# Designing a minibinder against a Methanospirillum glutaredoxin-like protein

The target is a glutaredoxin-like protein from Methanospirillum, or possibly one domain of it. Its binding site is a short helix with flanking loops, where exposed nonpolar side chains lie among charged ones.

Target sequence: MGAVFIVYTLEFCPRCEILKDFLTSHQIPFTVADMSSAKALTELRVNGIFVQEAPVLQVDKTFLTSQELFSGDAINEQRILQLC

Starting binder, 73 residues: SNPEASAEEVREAREQFRQVKRDLRRVIKRKGGGEEDEEEVIAEFKEFAKRYAERNPNLRDVVDEIVEEMLSN

The binder presents two helices. Helix 1 covers target Ala38, Leu41 and Phe50 and forms salt bridges with Asp34 and Arg45. Helix 2 meets target Thr42, Glu43 and Val46. All structures and binding effects here are computed predictions, not measurements. Each trial modifies the parent, meaning the best design so far.

## Trial 1: Gln16→Leu, Arg30→Asn, Arg51→Tyr

These substitutions are predicted to leave the binder far less able to bind. In the parent, Gln16 rests on target Phe50, Arg30 grazes target Ser36, and Arg51 pairs with target Glu43 while covering Val46. The variant has no reliable modeled placement. Tyrosine cannot keep the salt bridge, but no single substitution can be blamed.

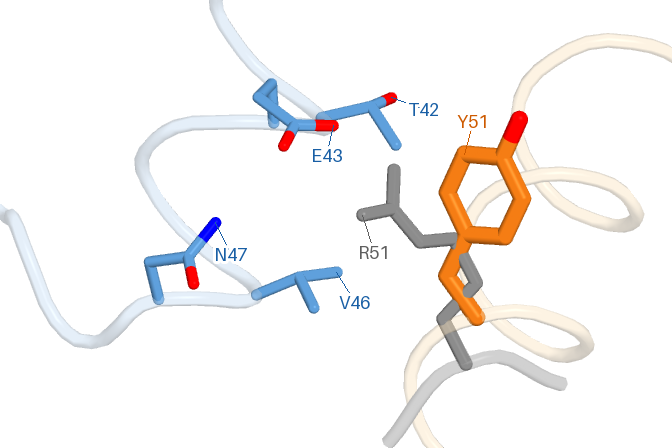
Binder Arg51→Tyr near target Glu43 and Val46, with the old side chain gray, the new one orange and target residues blue. Only one of the repeated predictions is pictured each time, with dashes for its possible hydrogen bonds; a bond that most other predictions lack is treated as absent in the text.

## Trial 2: Val27→Tyr, Ile28→Tyr, Phe48→Val

This variant is expected to bind much more loosely than the parent. Binder Val27 and Ile28 fit around target Ala38, while binder Phe48 covers target Arg45 and Val46. No convincing complex emerges, perhaps because the tyrosines crowd one patch while valine underfills the other.

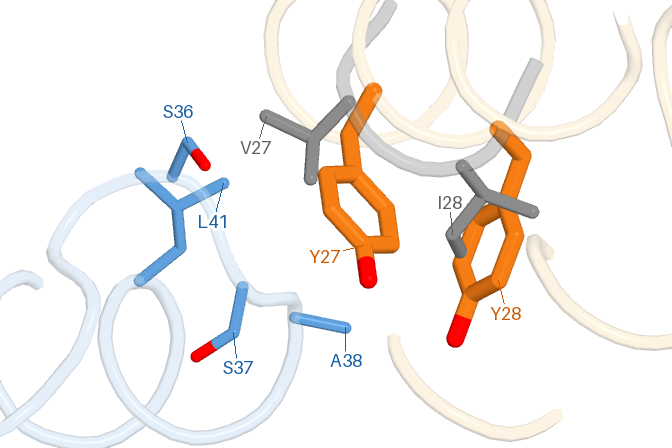
Binder Val27→Tyr and Ile28→Tyr near target Ser36, Ala38 and Leu41.

## Trial 3: Val27→Gln

The Val27→Gln variant's affinity is estimated to be far below the parent's. Valine on helix 1 sits against target Ser36 and Ala38. Glutamine's contacts are uncertain, but its longer, polar side chain probably suits this close approach poorly.

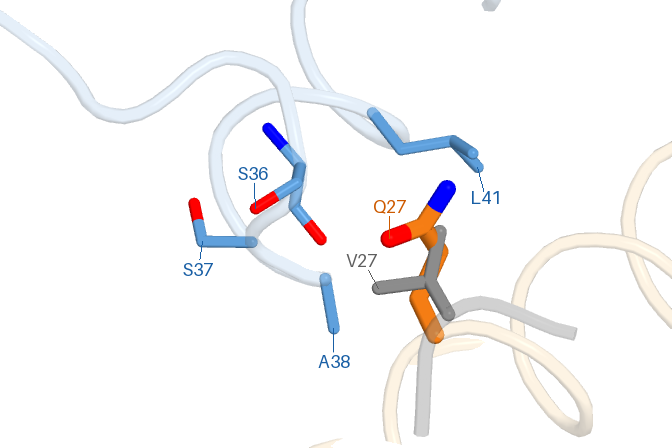
Binder Val27→Gln near target Ser36, Ala38 and Leu41.

## Trial 4: Val27→Glu

Computed affinity declines sharply with Val27→Glu, and the binder finds no dependable position. Placing a carboxylate against target Ala38 would cost hydration. Since neutral glutamine also fares badly, however, losing valine's compact nonpolar shape is the likelier shared cause.

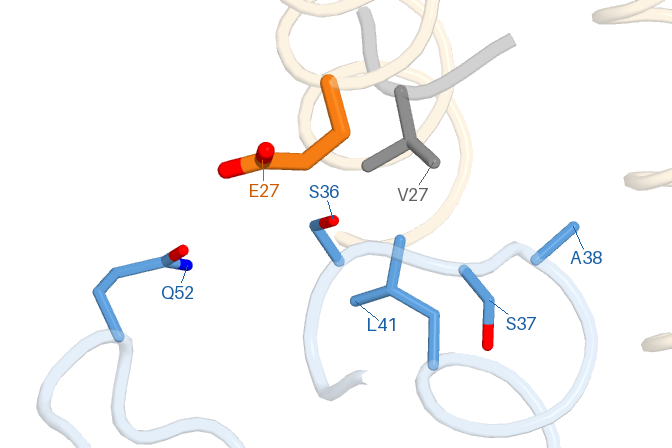
Binder Val27→Glu near target Ser36, Ala38, Leu41 and Gln52.

## Trial 5: Gln16→Leu, Gln19→Phe, Val27→His

This combination is predicted to leave the binder much less able to bind. On helix 1, Gln16 contacts target Phe50 and Gln19 just reaches it. Nonpolar replacements could suit that ring, but no trustworthy arrangement results. Losing binder Val27 is a plausible cause, though histidine is not tested alone.

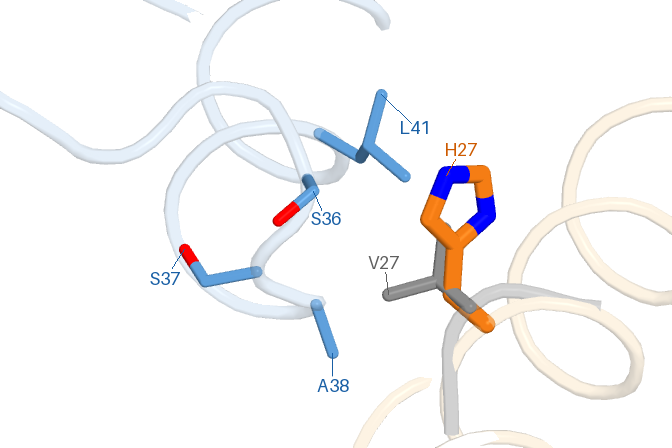
Binder Val27→His near target Ser36, Ala38 and Leu41.

## Trial 6: Val20→Leu, Glu40→Trp, Phe48→Trp

Much looser binding than the parent's is expected here. Binder Val20 lies against target Arg45 and Phe50, binder Phe48 also meets Arg45, and binder Glu40 has no lasting partner. All three replacements are larger, so crowding may explain why the variant cannot be placed reliably.

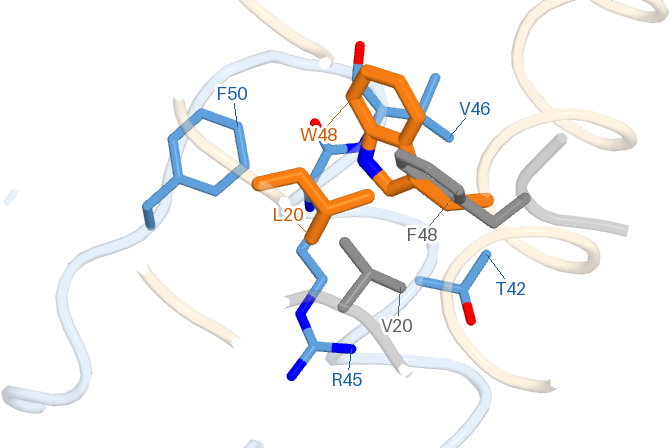
Binder Phe48→Trp and Val20→Leu near target Arg45, Val46 and Phe50.

## Trial 7: Lys31→Leu

The Lys31→Leu variant's estimated affinity is lower than the parent's. Lysine on helix 1 forms a salt bridge with target Asp34, whereas leucine makes no persistent contact. The charge pair appears helpful, although the modeled complex survives without it.

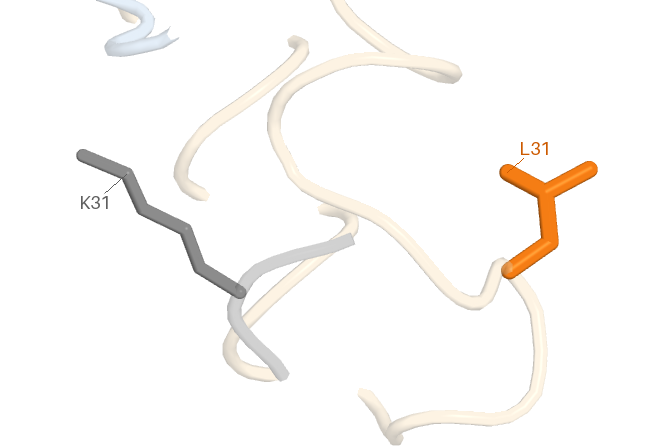
Binder Lys31→Leu, with the old binder overlaid on the new pose and no target residue near enough to draw.

## Trial 8: Asp23→Glu, Glu44→Asp, Arg51→Glu

Computed affinity falls steeply with these substitutions. Binder Asp23 pairs with target Arg45, Glu44 hydrogen-bonds to target Thr42, and Arg51 pairs with target Glu43. The new contacts are unresolved. Altered reach could disturb the first two interactions, and charge reversal could make the third repulsive.

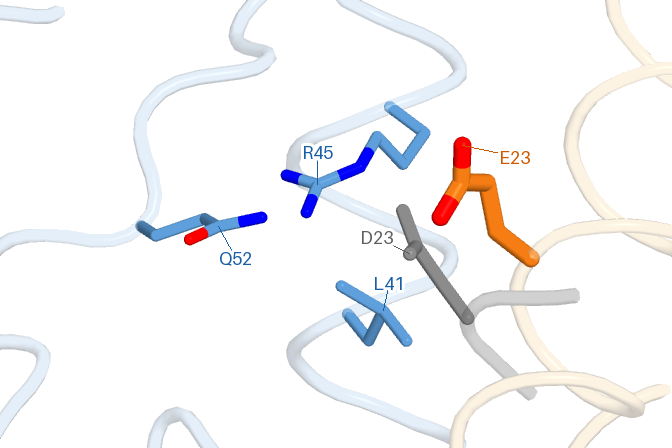
Binder Asp23→Glu near target Leu41, Arg45 and Gln52.

## Trial 9: Arg51→Asn

Arg51→Asn is predicted to leave the binder far less able to bind. From helix 2, arginine offers a charge to target Glu43 and a long chain to Val46. Short, neutral asparagine probably supplies neither, and no well-defined complex forms.

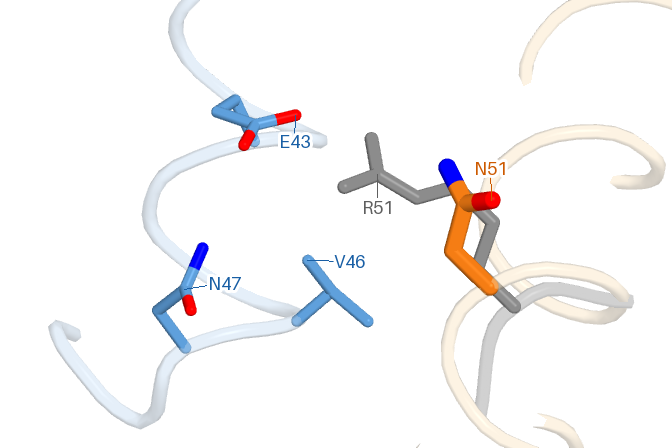
Binder Arg51→Asn near target Glu43, Val46 and Asn47.

## Trial 10: Glu44→His

The Glu44→His variant is expected to bind more tightly than the parent. Like glutamate, histidine on helix 2 touches target Ala38 and hydrogen-bonds to Thr42. It no longer packs against Thr42, and binder Arg55 loses its packing with target Val46, so the contacts do not explain the gain. His44 is carried forward in the new parent.

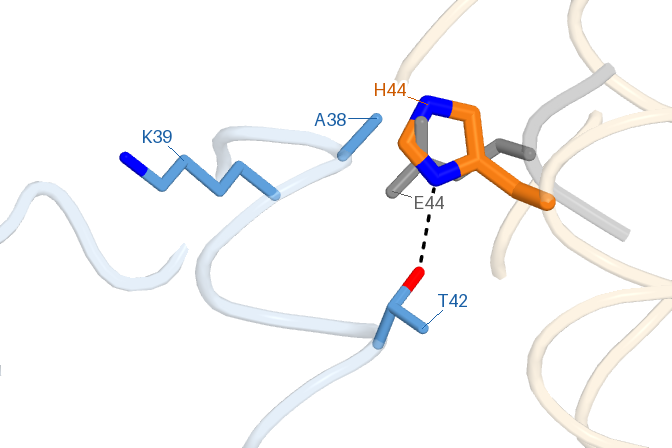
Binder Glu44→His near target Ala38, Lys39 and Thr42.

## Trial 11: Arg26→His, Glu40→Asn, Arg51→Lys

This variant's affinity is estimated to be far below the parent's. Binder Arg26 sits near the like-charged target Arg45, and Glu40 brushes target Ala38, while neither replacement holds a contact. Binder Lys51 still covers target Val46 but lacks the salt bridge to Glu43. That loss may outweigh any relief of repulsion, though the effects cannot be separated.

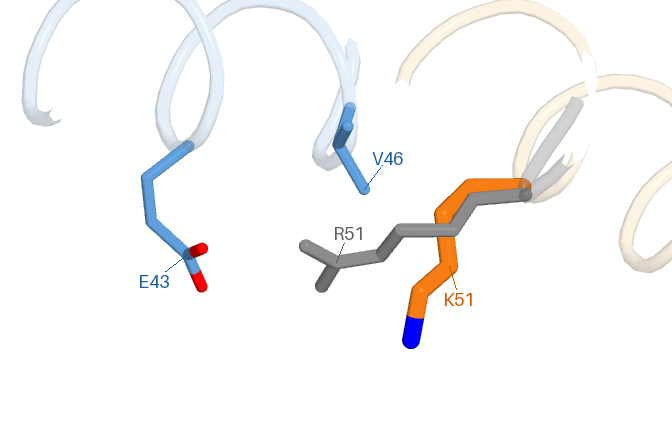
Binder Arg51→Lys near target Glu43 and Val46.

## Trial 12: Val20→Ile, Phe48→Trp, Arg51→Tyr

Computed affinity drops greatly with this trio, and the binding geometry is uncertain. The original side chains together cover target Arg45, Val46 and Phe50. Added bulk there may clash, and tyrosine removes the positive partner of target Glu43.

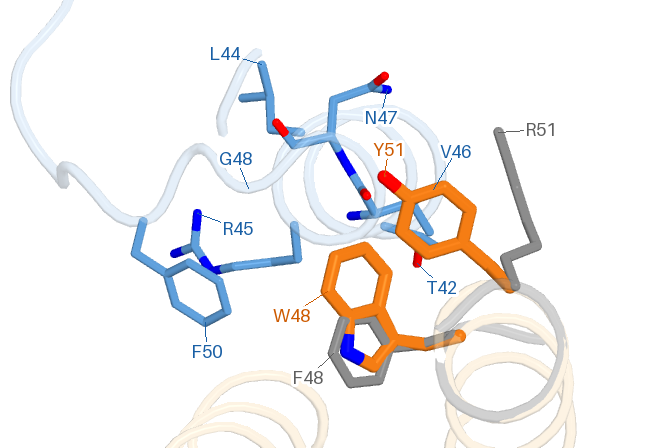
Binder Phe48→Trp and Arg51→Tyr, overlaid on the parent's pose, near target Arg45, Val46 and Phe50.

## Trial 13: Asp23→Val

Asp23→Val is predicted to leave the binder much less able to bind. Aspartate on helix 1 touches target Leu41 and forms a salt bridge with Arg45. Valine might suit the leucine but cannot pair with arginine, which may be why no credible complex appears.

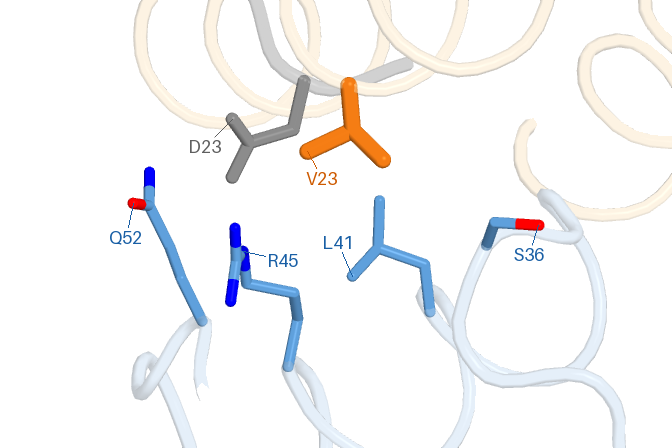
Binder Asp23→Val near target Leu41, Arg45 and Gln52.

## Trial 14: Gln16→Gly, Asp23→Tyr, Glu40→Trp

This variant is expected to bind far more loosely than the parent, and its placement is unresolved. Glycine removes the side chain resting on target Phe50 and may weaken helix 1. Tyrosine gives up the charge facing target Arg45, and tryptophan adds bulk where glutamate only skims target Ala38. Any of these could contribute.

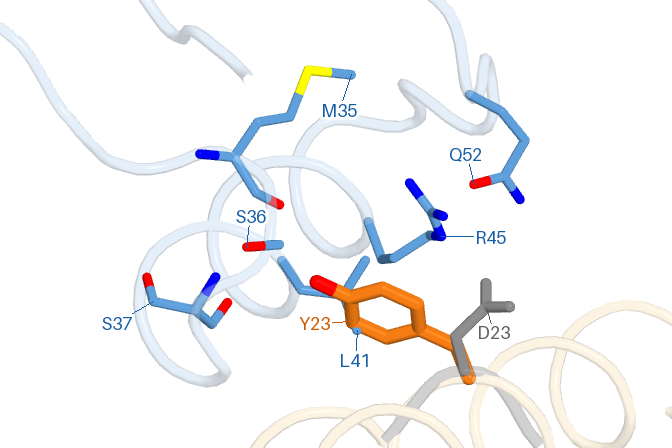
Binder Asp23→Tyr, overlaid on the parent's pose, near target Leu41, Arg45 and Gln52.

## Trial 15: Val20→Ala

The Val20→Ala variant's estimated affinity is lower than the parent's. Valine contacts target Arg45 and Phe50, whereas alanine scarcely reaches the ring. Binder Leu24 also loses target Leu41, while binder Asp23 gains a hydrogen bond to target Gln52. The lost packing apparently outweighs the new bond.

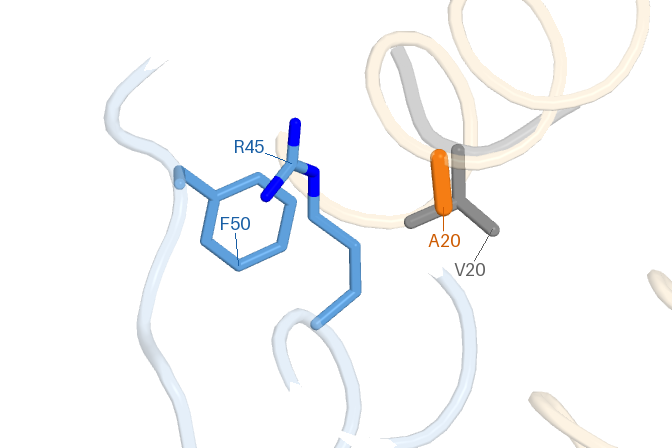
Binder Val20→Ala near target Arg45 and Phe50.

## Trial 16: Val20→Ala, Lys46→Arg, Asn56→Arg

Computed affinity improves over the parent with this combination. Binder Ala20 again gives up packing, and binder position 46 has no stable target contact before or after. In a binder loop, Arg56 hydrogen-bonds to the backbone of target Val46, a contact the shorter asparagine lacks.

Since Ala20 alone is unfavorable, the gain presumably depends on one or both arginines. The new bond points to Arg56, but its effect is not isolated. All three substitutions are carried forward.

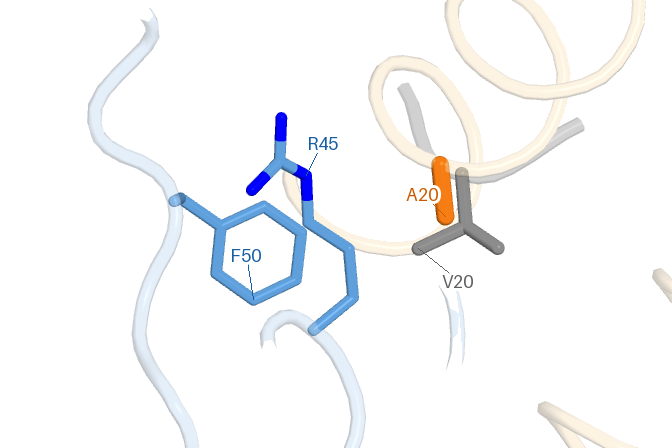
Binder Val20→Ala beside target Arg45 and Phe50.

## Trial 17: Asp23→Arg

Asp23→Arg is predicted to leave the binder far less able to bind. The parent's aspartate touches target Leu41, pairs with Arg45 and hydrogen-bonds to Gln52. The variant has no settled position. Repulsion from Arg45 may contribute, but the valine result suggests that losing aspartate is costly in itself.

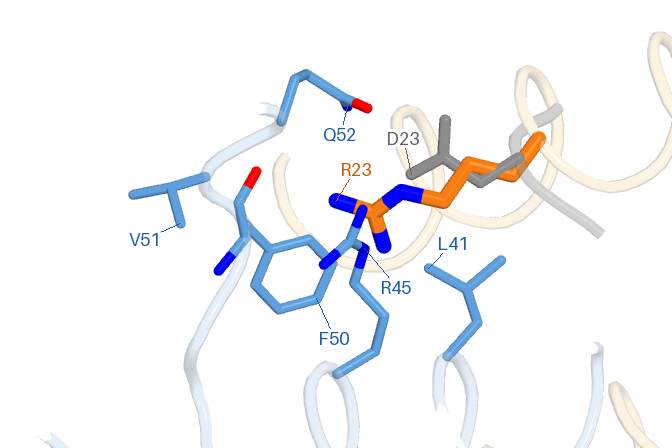
Binder Asp23→Arg, overlaid on the parent's pose, near target Leu41, Arg45 and Gln52.

## Trial 18: Arg51→Lys

The Arg51→Lys variant is expected to bind about as well as the parent, which is retained. Lysine keeps both the salt bridge to target Glu43 and the packing against Val46. Either long, positive side chain seems to serve, so the loss in trial 11 probably involves its other substitutions or its different parent.

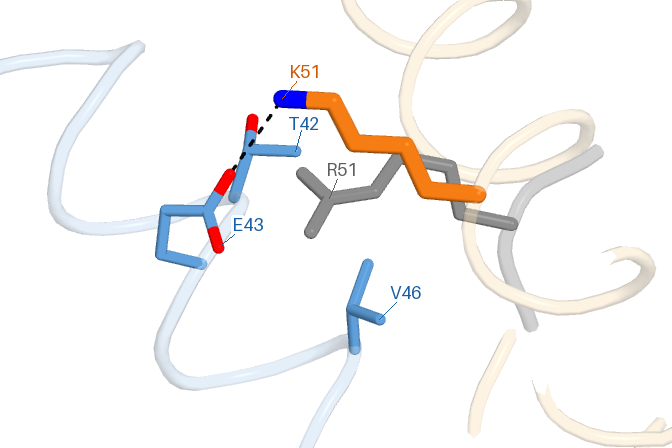
Binder Arg51→Lys near target Thr42, Glu43 and Val46.

## The final design

The best design comes from trial 16 and carries Val20→Ala, Glu44→His, Lys46→Arg and Asn56→Arg. Its predicted binding is far better than the starting design's, and its interface is modeled with confidence.

Final sequence: SNPEASAEEVREAREQFRQAKRDLRRVIKRKGGGEEDEEEVIAHFREFAKRYAERRPNLRDVVDEIVEEMLSN

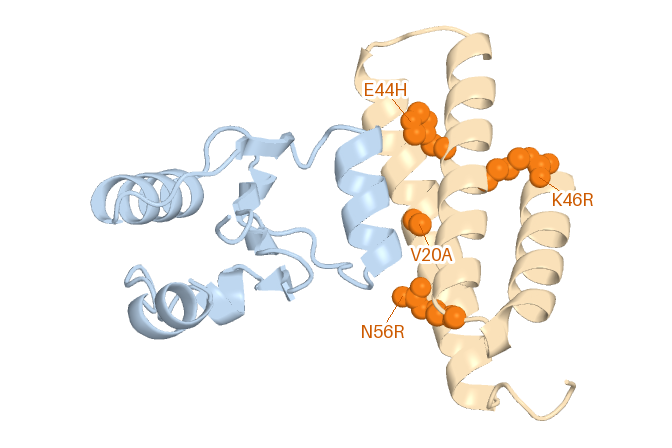
The final complex, with the target pale blue, the binder pale orange and side chains that differ from the start as orange spheres.

## What this target wants from a binder

The predictions favor two complementary charges: aspartate at binder position 23 for target Arg45, and arginine or lysine at binder position 51 for target Glu43. Alongside them, they favor closely fitted nonpolar packing, with compact binder Val27 against target Ser36, Ala38 and Leu41. The best design also keeps Leu24 and Ile28 on target Ala38, Phe48 across target Arg45, Val46 and Phe50, and Gln16 and Gln19 on that same ring.

Histidine is preferred to glutamate at binder position 44, and a long hydrogen-bond donor at 56 may help by reaching the backbone of target Val46. Binder Ala20 is tolerated alongside the new arginines but unfavorable alone. Binder Lys31 fares better than leucine, although its salt bridge is absent from the final model.

The predictions argue against removing or reversing the charges at binder positions 23 and 51, and against longer polar side chains at 27. Extra bulk at 20, 28 and 48 also looks risky, though that evidence comes only from combined substitutions.